The target was an acetyltransferase (GNAT) family protein from Actinomycetospora.

Target sequence: MEDDPVELPPYTELRDRLRRHATRRRRSATTTTTAGAPALRPLGPGDVGLLAHLVARCSPGTLAARFLTGVRPDPDRVVAALAAHLAPGTQLGVVVAGELVGCGGLVPAGPRHAEAAVLVADPWQGCGLGRQLLRQALADPRWHGQDVVVHVAVGNTRALRAARAVLTEVAGRPVVRRLDHGTVEYRALVATPHPTIGGGPPSHPFGTEEPA

Starting minibinder sequence: SFVETLKEVIEIAEESMDALGDVVAYGGSEKENKDVVKLSKEMIKFNKKLLKDLKKELPKQGGNKEAERLYKQAKKDIKTLIRQLKAYIKANS

The two are predicted to dock like this:
Amino acid sequence: MEDDPVELPPYTELRDRLRRHATRRRRSATTTTTAGAPALRPLGPGDVGLLAHLVARCSPGTLAARFLTGVRPDPDRVVAALAAHLAPGTQLGVVVAGELVGCGGLVPAGPRHAEAAVLVADPWQGCGLGRQLLRQALADPRWHGQDVVVHVAVGNTRALRAARAVLTEVAGRPVVRRLDHGTVEYRALVATPHPTIGGGPPSHPFGTEEPA
Amino acid sequence: SFVETLKEVIEIAEESMDALGDVVAYGGSEKENKDVVKLSKEMIKFNKKLLKDLKKELPKQGGNKEAERLYKQAKKDIKTLIRQLKAYIKANS
Repeated sequence: MEDDPVELPPYTELRDRLRRHATRRRRSATTTTTAGAPALRPLGPGDVGLLAHLVARCSPGTLAARFLTGVRPDPDRVVAALAAHLAPGTQLGVVVAGELVGCGGLVPAGPRHAEAAVLVADPWQGCGLGRQLLRQALADPRWHGQDVVVHVAVGNTRALRAARAVLTEVAGRPVVRRLDHGTVEYRALVATPHPTIGGGPPSHPFGTEEPA
Repeated sequence: SFVETLKEVIEIAEESMDALGDVVAYGGSEKENKDVVKLSKEMIKFNKKLLKDLKKELPKQGGNKEAERLYKQAKKDIKTLIRQLKAYIKANS
């Protein structure tokens, strides 16, 4: 007789239906071995206009968090900074309704060392796009065996969780965490999946590990 | 309890947002996109009703601070999911 005021089984079923679509798309993307890489599109120097549109859709707080500043960054300088990373790294974008809603990836930052960052427009935050951008950029074989570093403001809880989760996936072990002046640095050595037997020994040192 | 119901709602909403992010990130055929559009419309309707039902239940909790905190989080997540579902529909309709 007591009605359940909230019917969760129908909500669970709707989520499960959506997850089945998501799973099918991931499986389809992974079985397409060449030009059928994930639908996240690569960004190149010709995409600066898309970056400008993305930056315009980000709040000052989102831009400040991405660039680890306590002040509002100048949008034009943000676009220029993002554009400077298009050629040397692996940069991906997510397009919804013809608009870039997120971008991110890796750039070289030293010998066998890369820096990773993502930027997601405010309406699209909280649905894992930043995690997917980072995960798919890290799938680029050029980063295997390299250290990857992500810097996140200590108050940015969602980004902290996402960075730790993705880096743990690619390292297969706990990531190294350091705190410096309100910024958290996550560092992980990107594992080489299925190393070649007898032909490809690991030649890079393990990074410093933080106990879990 | 209502607190446990809110925790479940938050989990389901966040998992739904993650799934939608994957749908957008990996892309799909036009037929698959139309199927997701139909599902998105159903999800919007359900989430709007869910939010109304949660709002009705909160006062019955007698000022429970944990219930208030979780309700605010659930409301934020539900509204965000609705906004993202609408954006998906717009992009694929």

All structures and binding effects below were computed, not measured.

## Mutant 1: E15->Q + E32->W

With E15->Q + E32->W, computed binding was essentially unchanged from the starting design, which remained the template. In binder helix 1, E15 had formed salt bridges with target R15 and R19. Glutamine gave up the charge but lay against both and hydrogen-bonded to target R15. In helix 2, W32 rested on target R24, R25 and S28, where glutamate had made little contact. A loss and a gain may have cancelled, or neither mattered much.

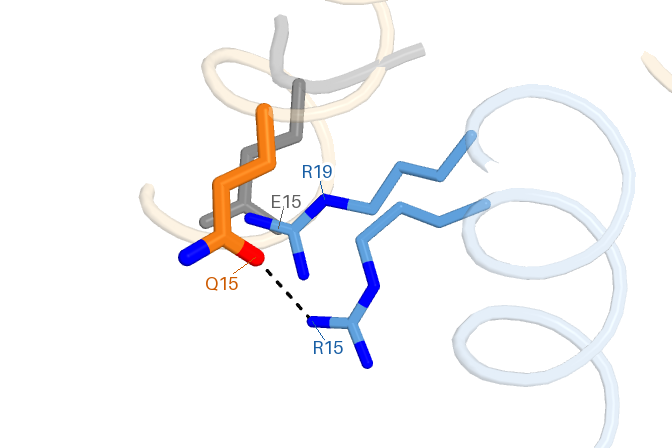
E15->Q beside target R15 and R19, with the old side chain gray, the new one orange and target residues blue. In every panel, a dashed line is a polar contact in that particular model; the text follows the consensus of the predictions, so the two can differ.

## Mutant 2: E57->Q

The calculation neither favored nor disfavored E57->Q, and the template stayed. Both side chains lay against target P5 from binder helix 2, suggesting that this contact did not need a charge.

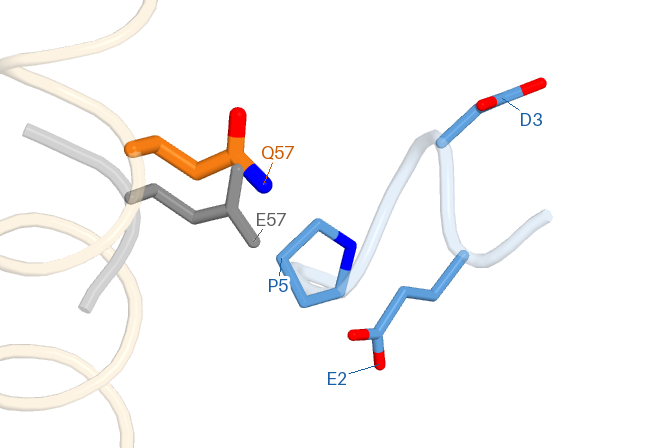
E57->Q with target E2, D3 and P5.

## Mutant 3: L39->A + L54->F

L39->A + L54->F was predicted to bind about as well as the template and was not kept. Both swaps were in binder helix 2. Alanine largely lost the leucine's packing on target R17 and L18, and F54 only grazed target V6, which L54 had rested on. Binder V9 and E42 gained packing on the same target helix, possibly compensating.

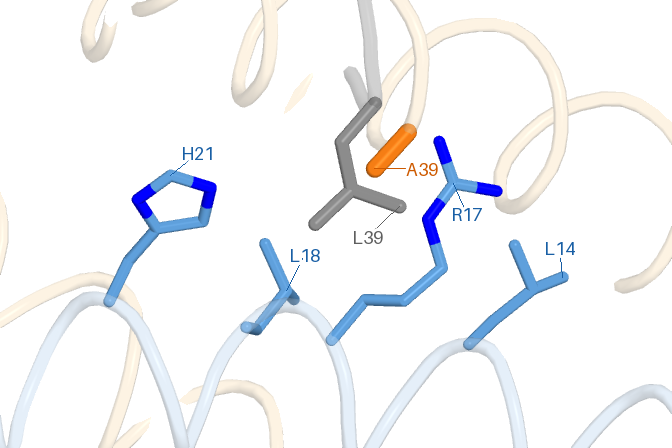
L39->A with target L14, R17, L18 and H21.

## Mutant 4: S16->R + R83->P

Computed binding went down with S16->R + R83->P, so the pair was dropped. In binder helix 1, the small S16 became an arginine that reached target Y11 and R15. In helix 3, R83 had leaned on target P123, whereas proline made no lasting contact. That loss, a disturbed helix, or a positive charge beside target R15 could each have been responsible.

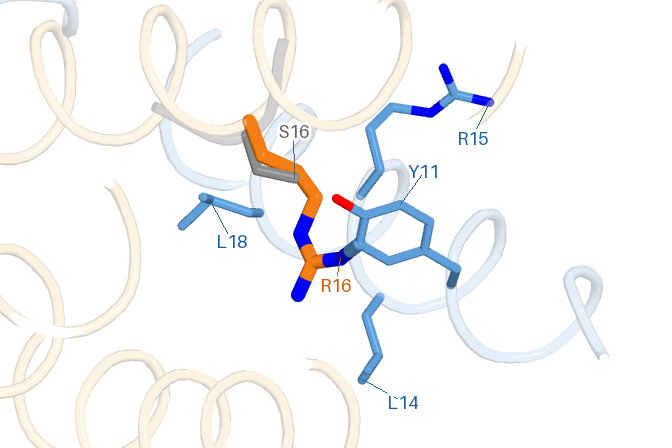
S16->R with target Y11, L14, R15 and L18.

## Mutant 5: D22->G

D22->G was level with the template by the score and was not adopted. The aspartate in binder helix 1 had touched target A22, formed a salt bridge with target R26 and hydrogen-bonded to target Q132. Glycine gave up nearly all of this, and binder Y26 also lost its bond to target Q132. These polar links apparently added little, perhaps because water could satisfy the same groups.

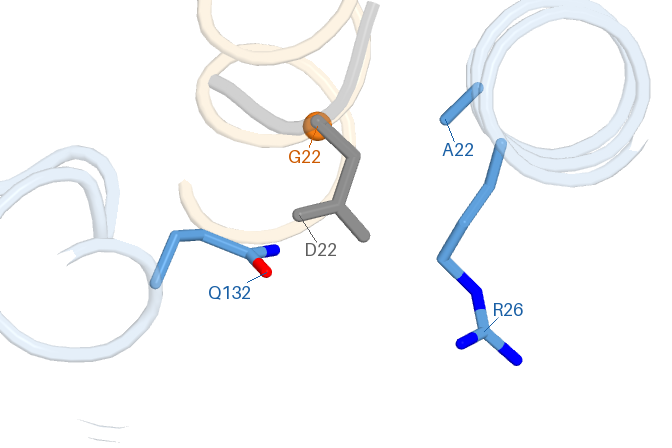
D22->G with target A22, R26 and Q132.

## Mutant 6: M17->R

M17->R was predicted to bind far better and became the template. Like methionine, the arginine in binder helix 1 lay against target C127, but it also brought a positive charge near target R158. Elsewhere, binder Y26 gained contact with target A39, while binder A25 lost target L40. These contacts did not explain so large a gain. One possibility was that the site suited a side chain with a polar tip.

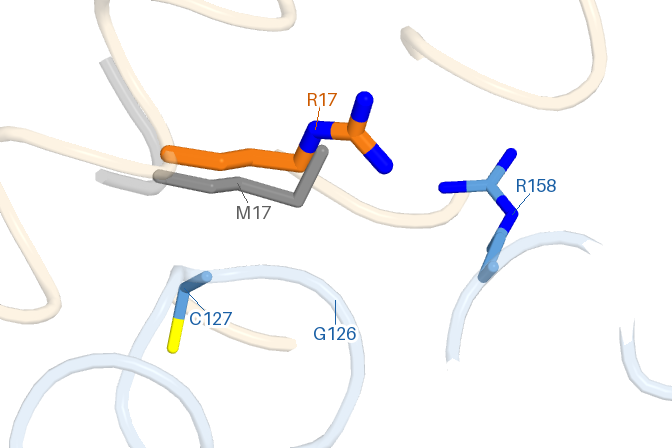
M17->R with target G126, C127 and R158.

## Mutant 7: Y26->D

The calculation disfavored Y26->D relative to the new template, and it was discarded. The tyrosine, at the end of binder helix 1, had spread across target R25, R26, A29 and A39 and hydrogen-bonded to target Q132 and Q136. Aspartate kept contact with target R25 and made a salt bridge with target R26. The charge pair seemed a poor substitute for the ring's broad coverage.

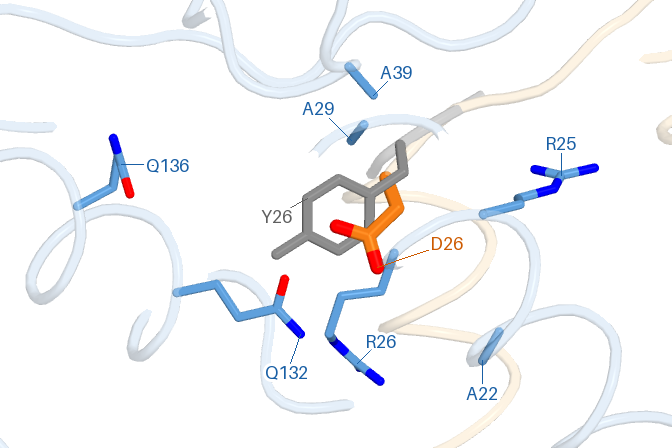
Y26->D with target A22, R25, R26, A29, A39, Q132 and Q136.

## Mutant 8: L54->R + E57->M

L54->R + E57->M left computed binding about where it was, and the template was retained. In binder helix 2, R54 hydrogen-bonded to the backbone of target V6, which leucine had only brushed. M57 removed a negative charge near target D3 but found no stable partner. The target's N-terminal loop, probably flexible, appeared to offer little reward for either change.

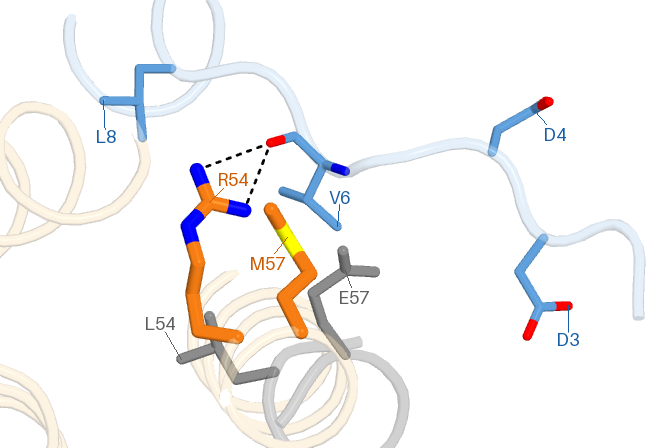
L54->R + E57->M with target D3, D4, V6 and L8.

## Mutant 9: V9->I + V36->T

No real change in affinity was expected from V9->I + V36->T, and neither swap was carried forward. The longer I9 in binder helix 1 reached target L8 and Y11. In helix 2, threonine traded the valine's packing on target H21 for hydrogen bonds to target H21 and R25. Binder D18 meanwhile lost its salt bridge to target R131, so the new contacts may have been offset.

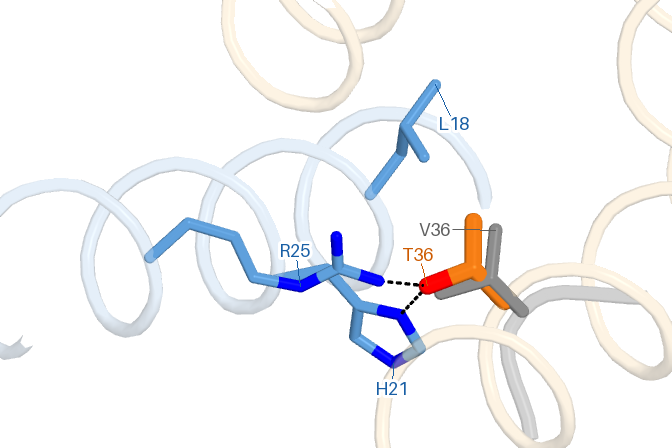
V36->T with target L18, H21 and R25.

## Mutant 10: R17->L

Computed binding fell sharply with R17->L, and the template kept its arginine. Leucine lay against target G126 and C127 and removed the like-charge pairing with target R158, while binder Y26 lost contact with target A39. The local contacts gave little reason for such a drop. With methionine and leucine both far behind arginine, a nonpolar side chain seemed unsuited to this spot beside the target loop.

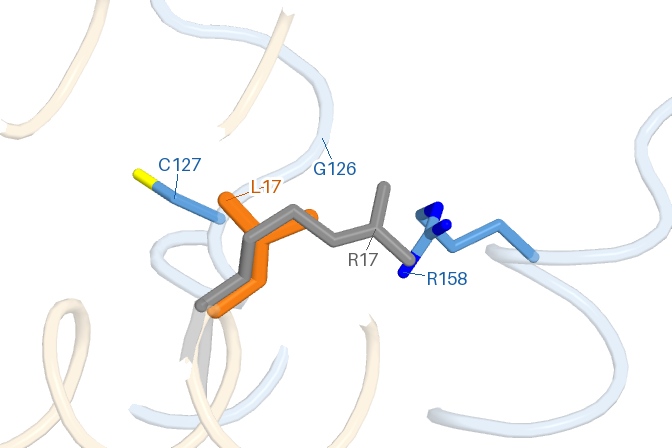
R17->L with target G126, C127 and R158.

## Mutant 11: Y88->Q

Y88->Q was inferior by the score and was set aside. The tyrosine in binder helix 3 had rested on target W124, whereas glutamine held no consistent contact, and binder Q84 also came away from target C127. The tryptophan probably needed a broad partner, which an aromatic ring supplied better than a flexible amide.

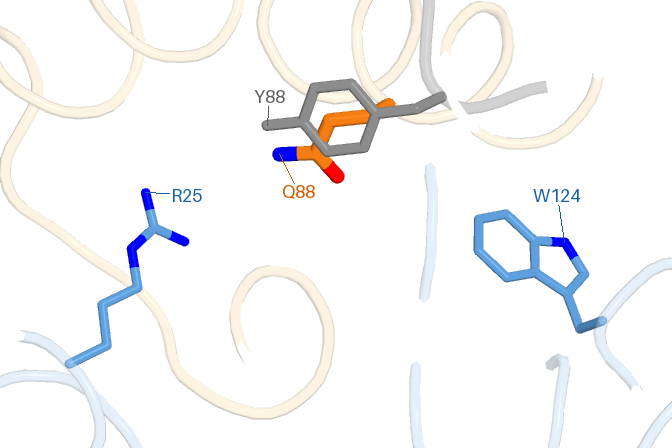
Y88->Q with target R25 and W124.

## Mutant 12: D22->G + Q84->P

D22->G + Q84->P was expected to enhance affinity, and both swaps entered the template. G22 again shed the aspartate's links to target R26 and Q132. In binder helix 3, proline lost the glutamine's hydrogen bonds to the backbone of target P123 and Q125 but stayed against target C127.

New packing appeared from binder V24, T80 and R83 onto target L129, G126 and P123, respectively. The compact proline may have let helix 3 settle closer. D22->G alone had been neutral, but on an earlier template, so the gain could not be firmly assigned to proline.

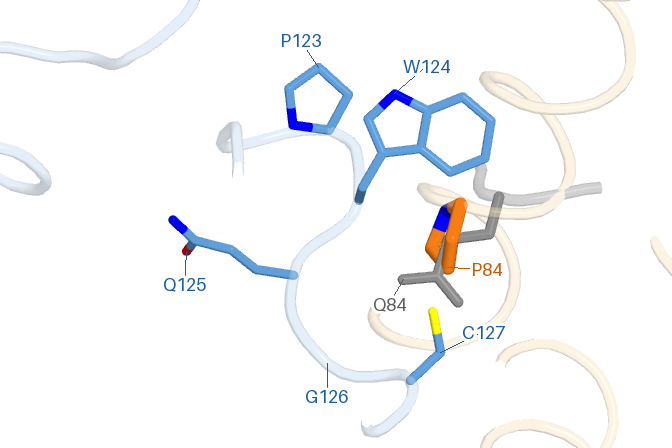
Q84->P with target P123, W124, Q125, G126 and C127.

## Mutant 13: A13->I

A13->I made no clear difference to computed binding, so the template stood. Alanine in binder helix 1 had been only marginally in contact with target Y11, and isoleucine made no persistent contact. Binder N47 lost its hold on target Y11 while binder L20 gained target C127, suggesting that the extra bulk merely rearranged neighboring contacts.

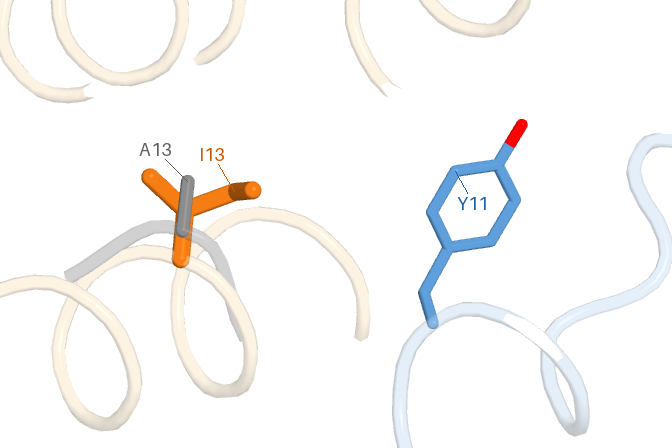
A13->I with target Y11.

## Mutant 14: V23->I

By the score, V23->I roughly tied with the template, and it was not kept. Valine in binder helix 1 already fitted against target H21, A22 and R25, with its backbone hydrogen-bonded to that arginine. Isoleucine preserved all this and also reached target L18. The site apparently accepted either branched side chain.

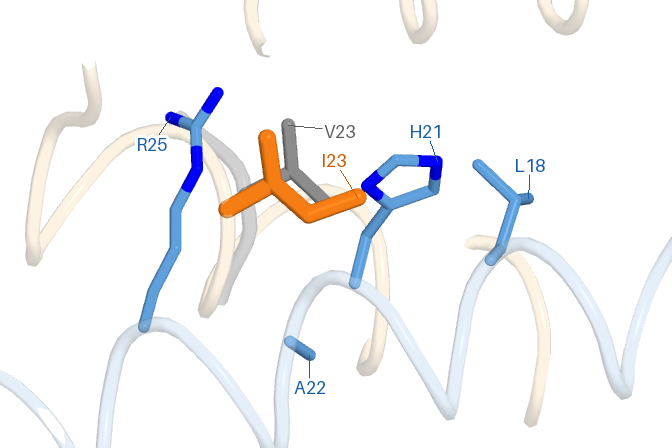
V23->I with target L18, H21, A22 and R25.

## Mutant 15: E32->Y + L81->K

The calculation strongly disfavored E32->Y + L81->K, and the pair was rejected. Binder E32 in helix 2 had only skimmed target H21 and R25, as had L81 in helix 3 with target Y11. The mutant could not be placed reliably on the target, so its contacts were unknown. Position 32 had accepted an aromatic in mutant 1, which cast suspicion on K81, perhaps a charge in the binder's core, without proving it responsible.

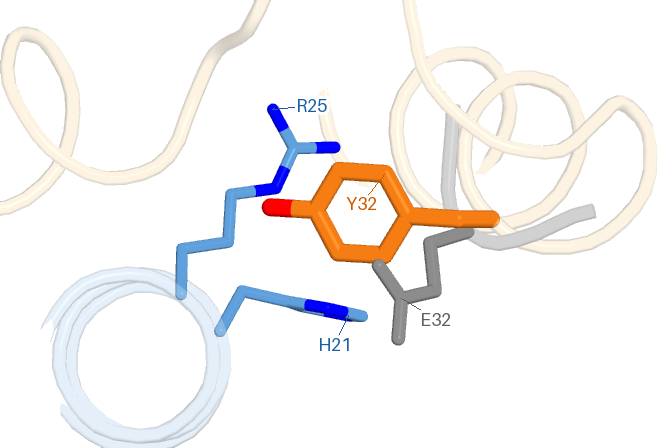
E32->Y laid onto the template's pose, with target H21 and R25.

## Mutant 16: E8->R + R17->Q

E8->R + R17->Q was predicted to bind much like the template, which stayed in place. In binder helix 1, R8 kept the glutamate's contact with target L8 but sat near the like charge of target R15. Binder R17 had by now formed a hydrogen bond to the backbone of target G126, whereas glutamine hardly reached G126 or C127. Unless R8 compensated, position 17 seemed to need polarity more than a charge or that particular bond.

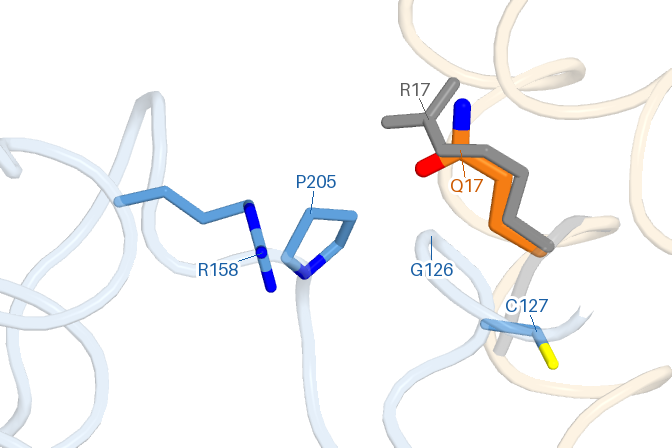
R17->Q with target G126, C127, R158 and P205.

## Mutant 17: L81->Q

L81->Q was expected to reduce affinity and was not adopted. Neither side chain made much contact with the target from binder helix 3. However, binder R17 lost its bond to target G126 and binder N47 its packing on target Y11, while binder E14 and D18 gained salt bridges to target R131 and R135. Leucine probably helped hold the binder's helices in position, which would also fit the lysine result.

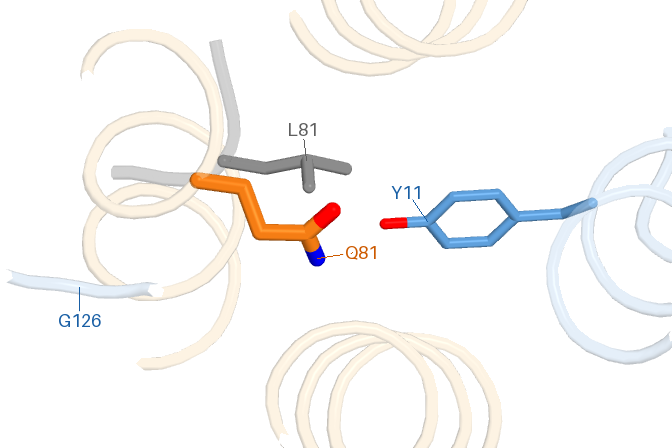
L81->Q with target Y11 and G126.

## The best design

Mutant 12, carrying M17->R + D22->G + Q84->P, was the overall best. It was predicted to bind far better than the starting design, with a confidently modelled interface.

Final sequence: SFVETLKEVIEIAEESRDALGGVVAYGGSEKENKDVVKLSKEMIKFNKKLLKDLKKELPKQGGNKEAERLYKQAKKDIKTLIRPLKAYIKANS

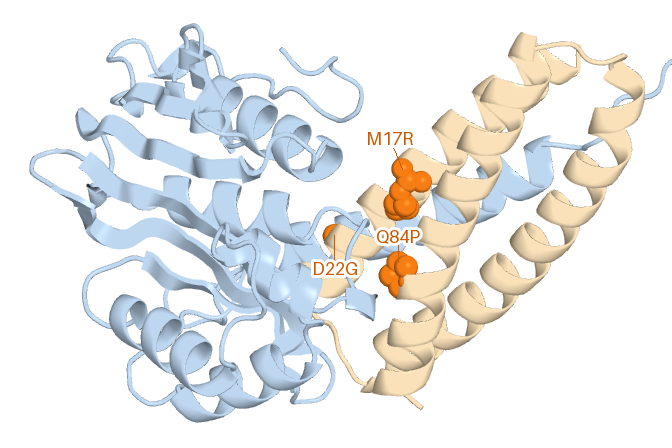
The final complex, with the target pale blue, the binder pale orange and side chains that differ from the start as orange spheres.

## What the predictions favored

The modelled interface covered two main regions of the target. Along the target helix from Y11 to A29 lay binder I12, A19, V23, Y26, V36, L39, M43, F46 and L50, all largely nonpolar. Here the predictions favored tyrosine over aspartate at binder position 26 and accepted valine or isoleucine at 23. Binder 12, 19, 43, 46 and 50 were never varied, so their importance rested on contacts alone.

At target P123 to C127, the predictions favored a polar side chain at binder position 17, with arginine best supported and glutamine tolerated in a double mutant. They also favored tyrosine at binder 88 against target W124, and proline at 84 against target C127 when paired with glycine at 22. Binder 81 was best left as leucine, probably to support the fold.

The swaps to avoid were nonpolar residues at binder position 17, polar ones at 81, loss of the rings at 26 or 88, and S16->R together with R83->P. Although the target surface was rich in arginine, neither new salt bridges nor extra contacts near its N-terminus were enough to improve predicted binding.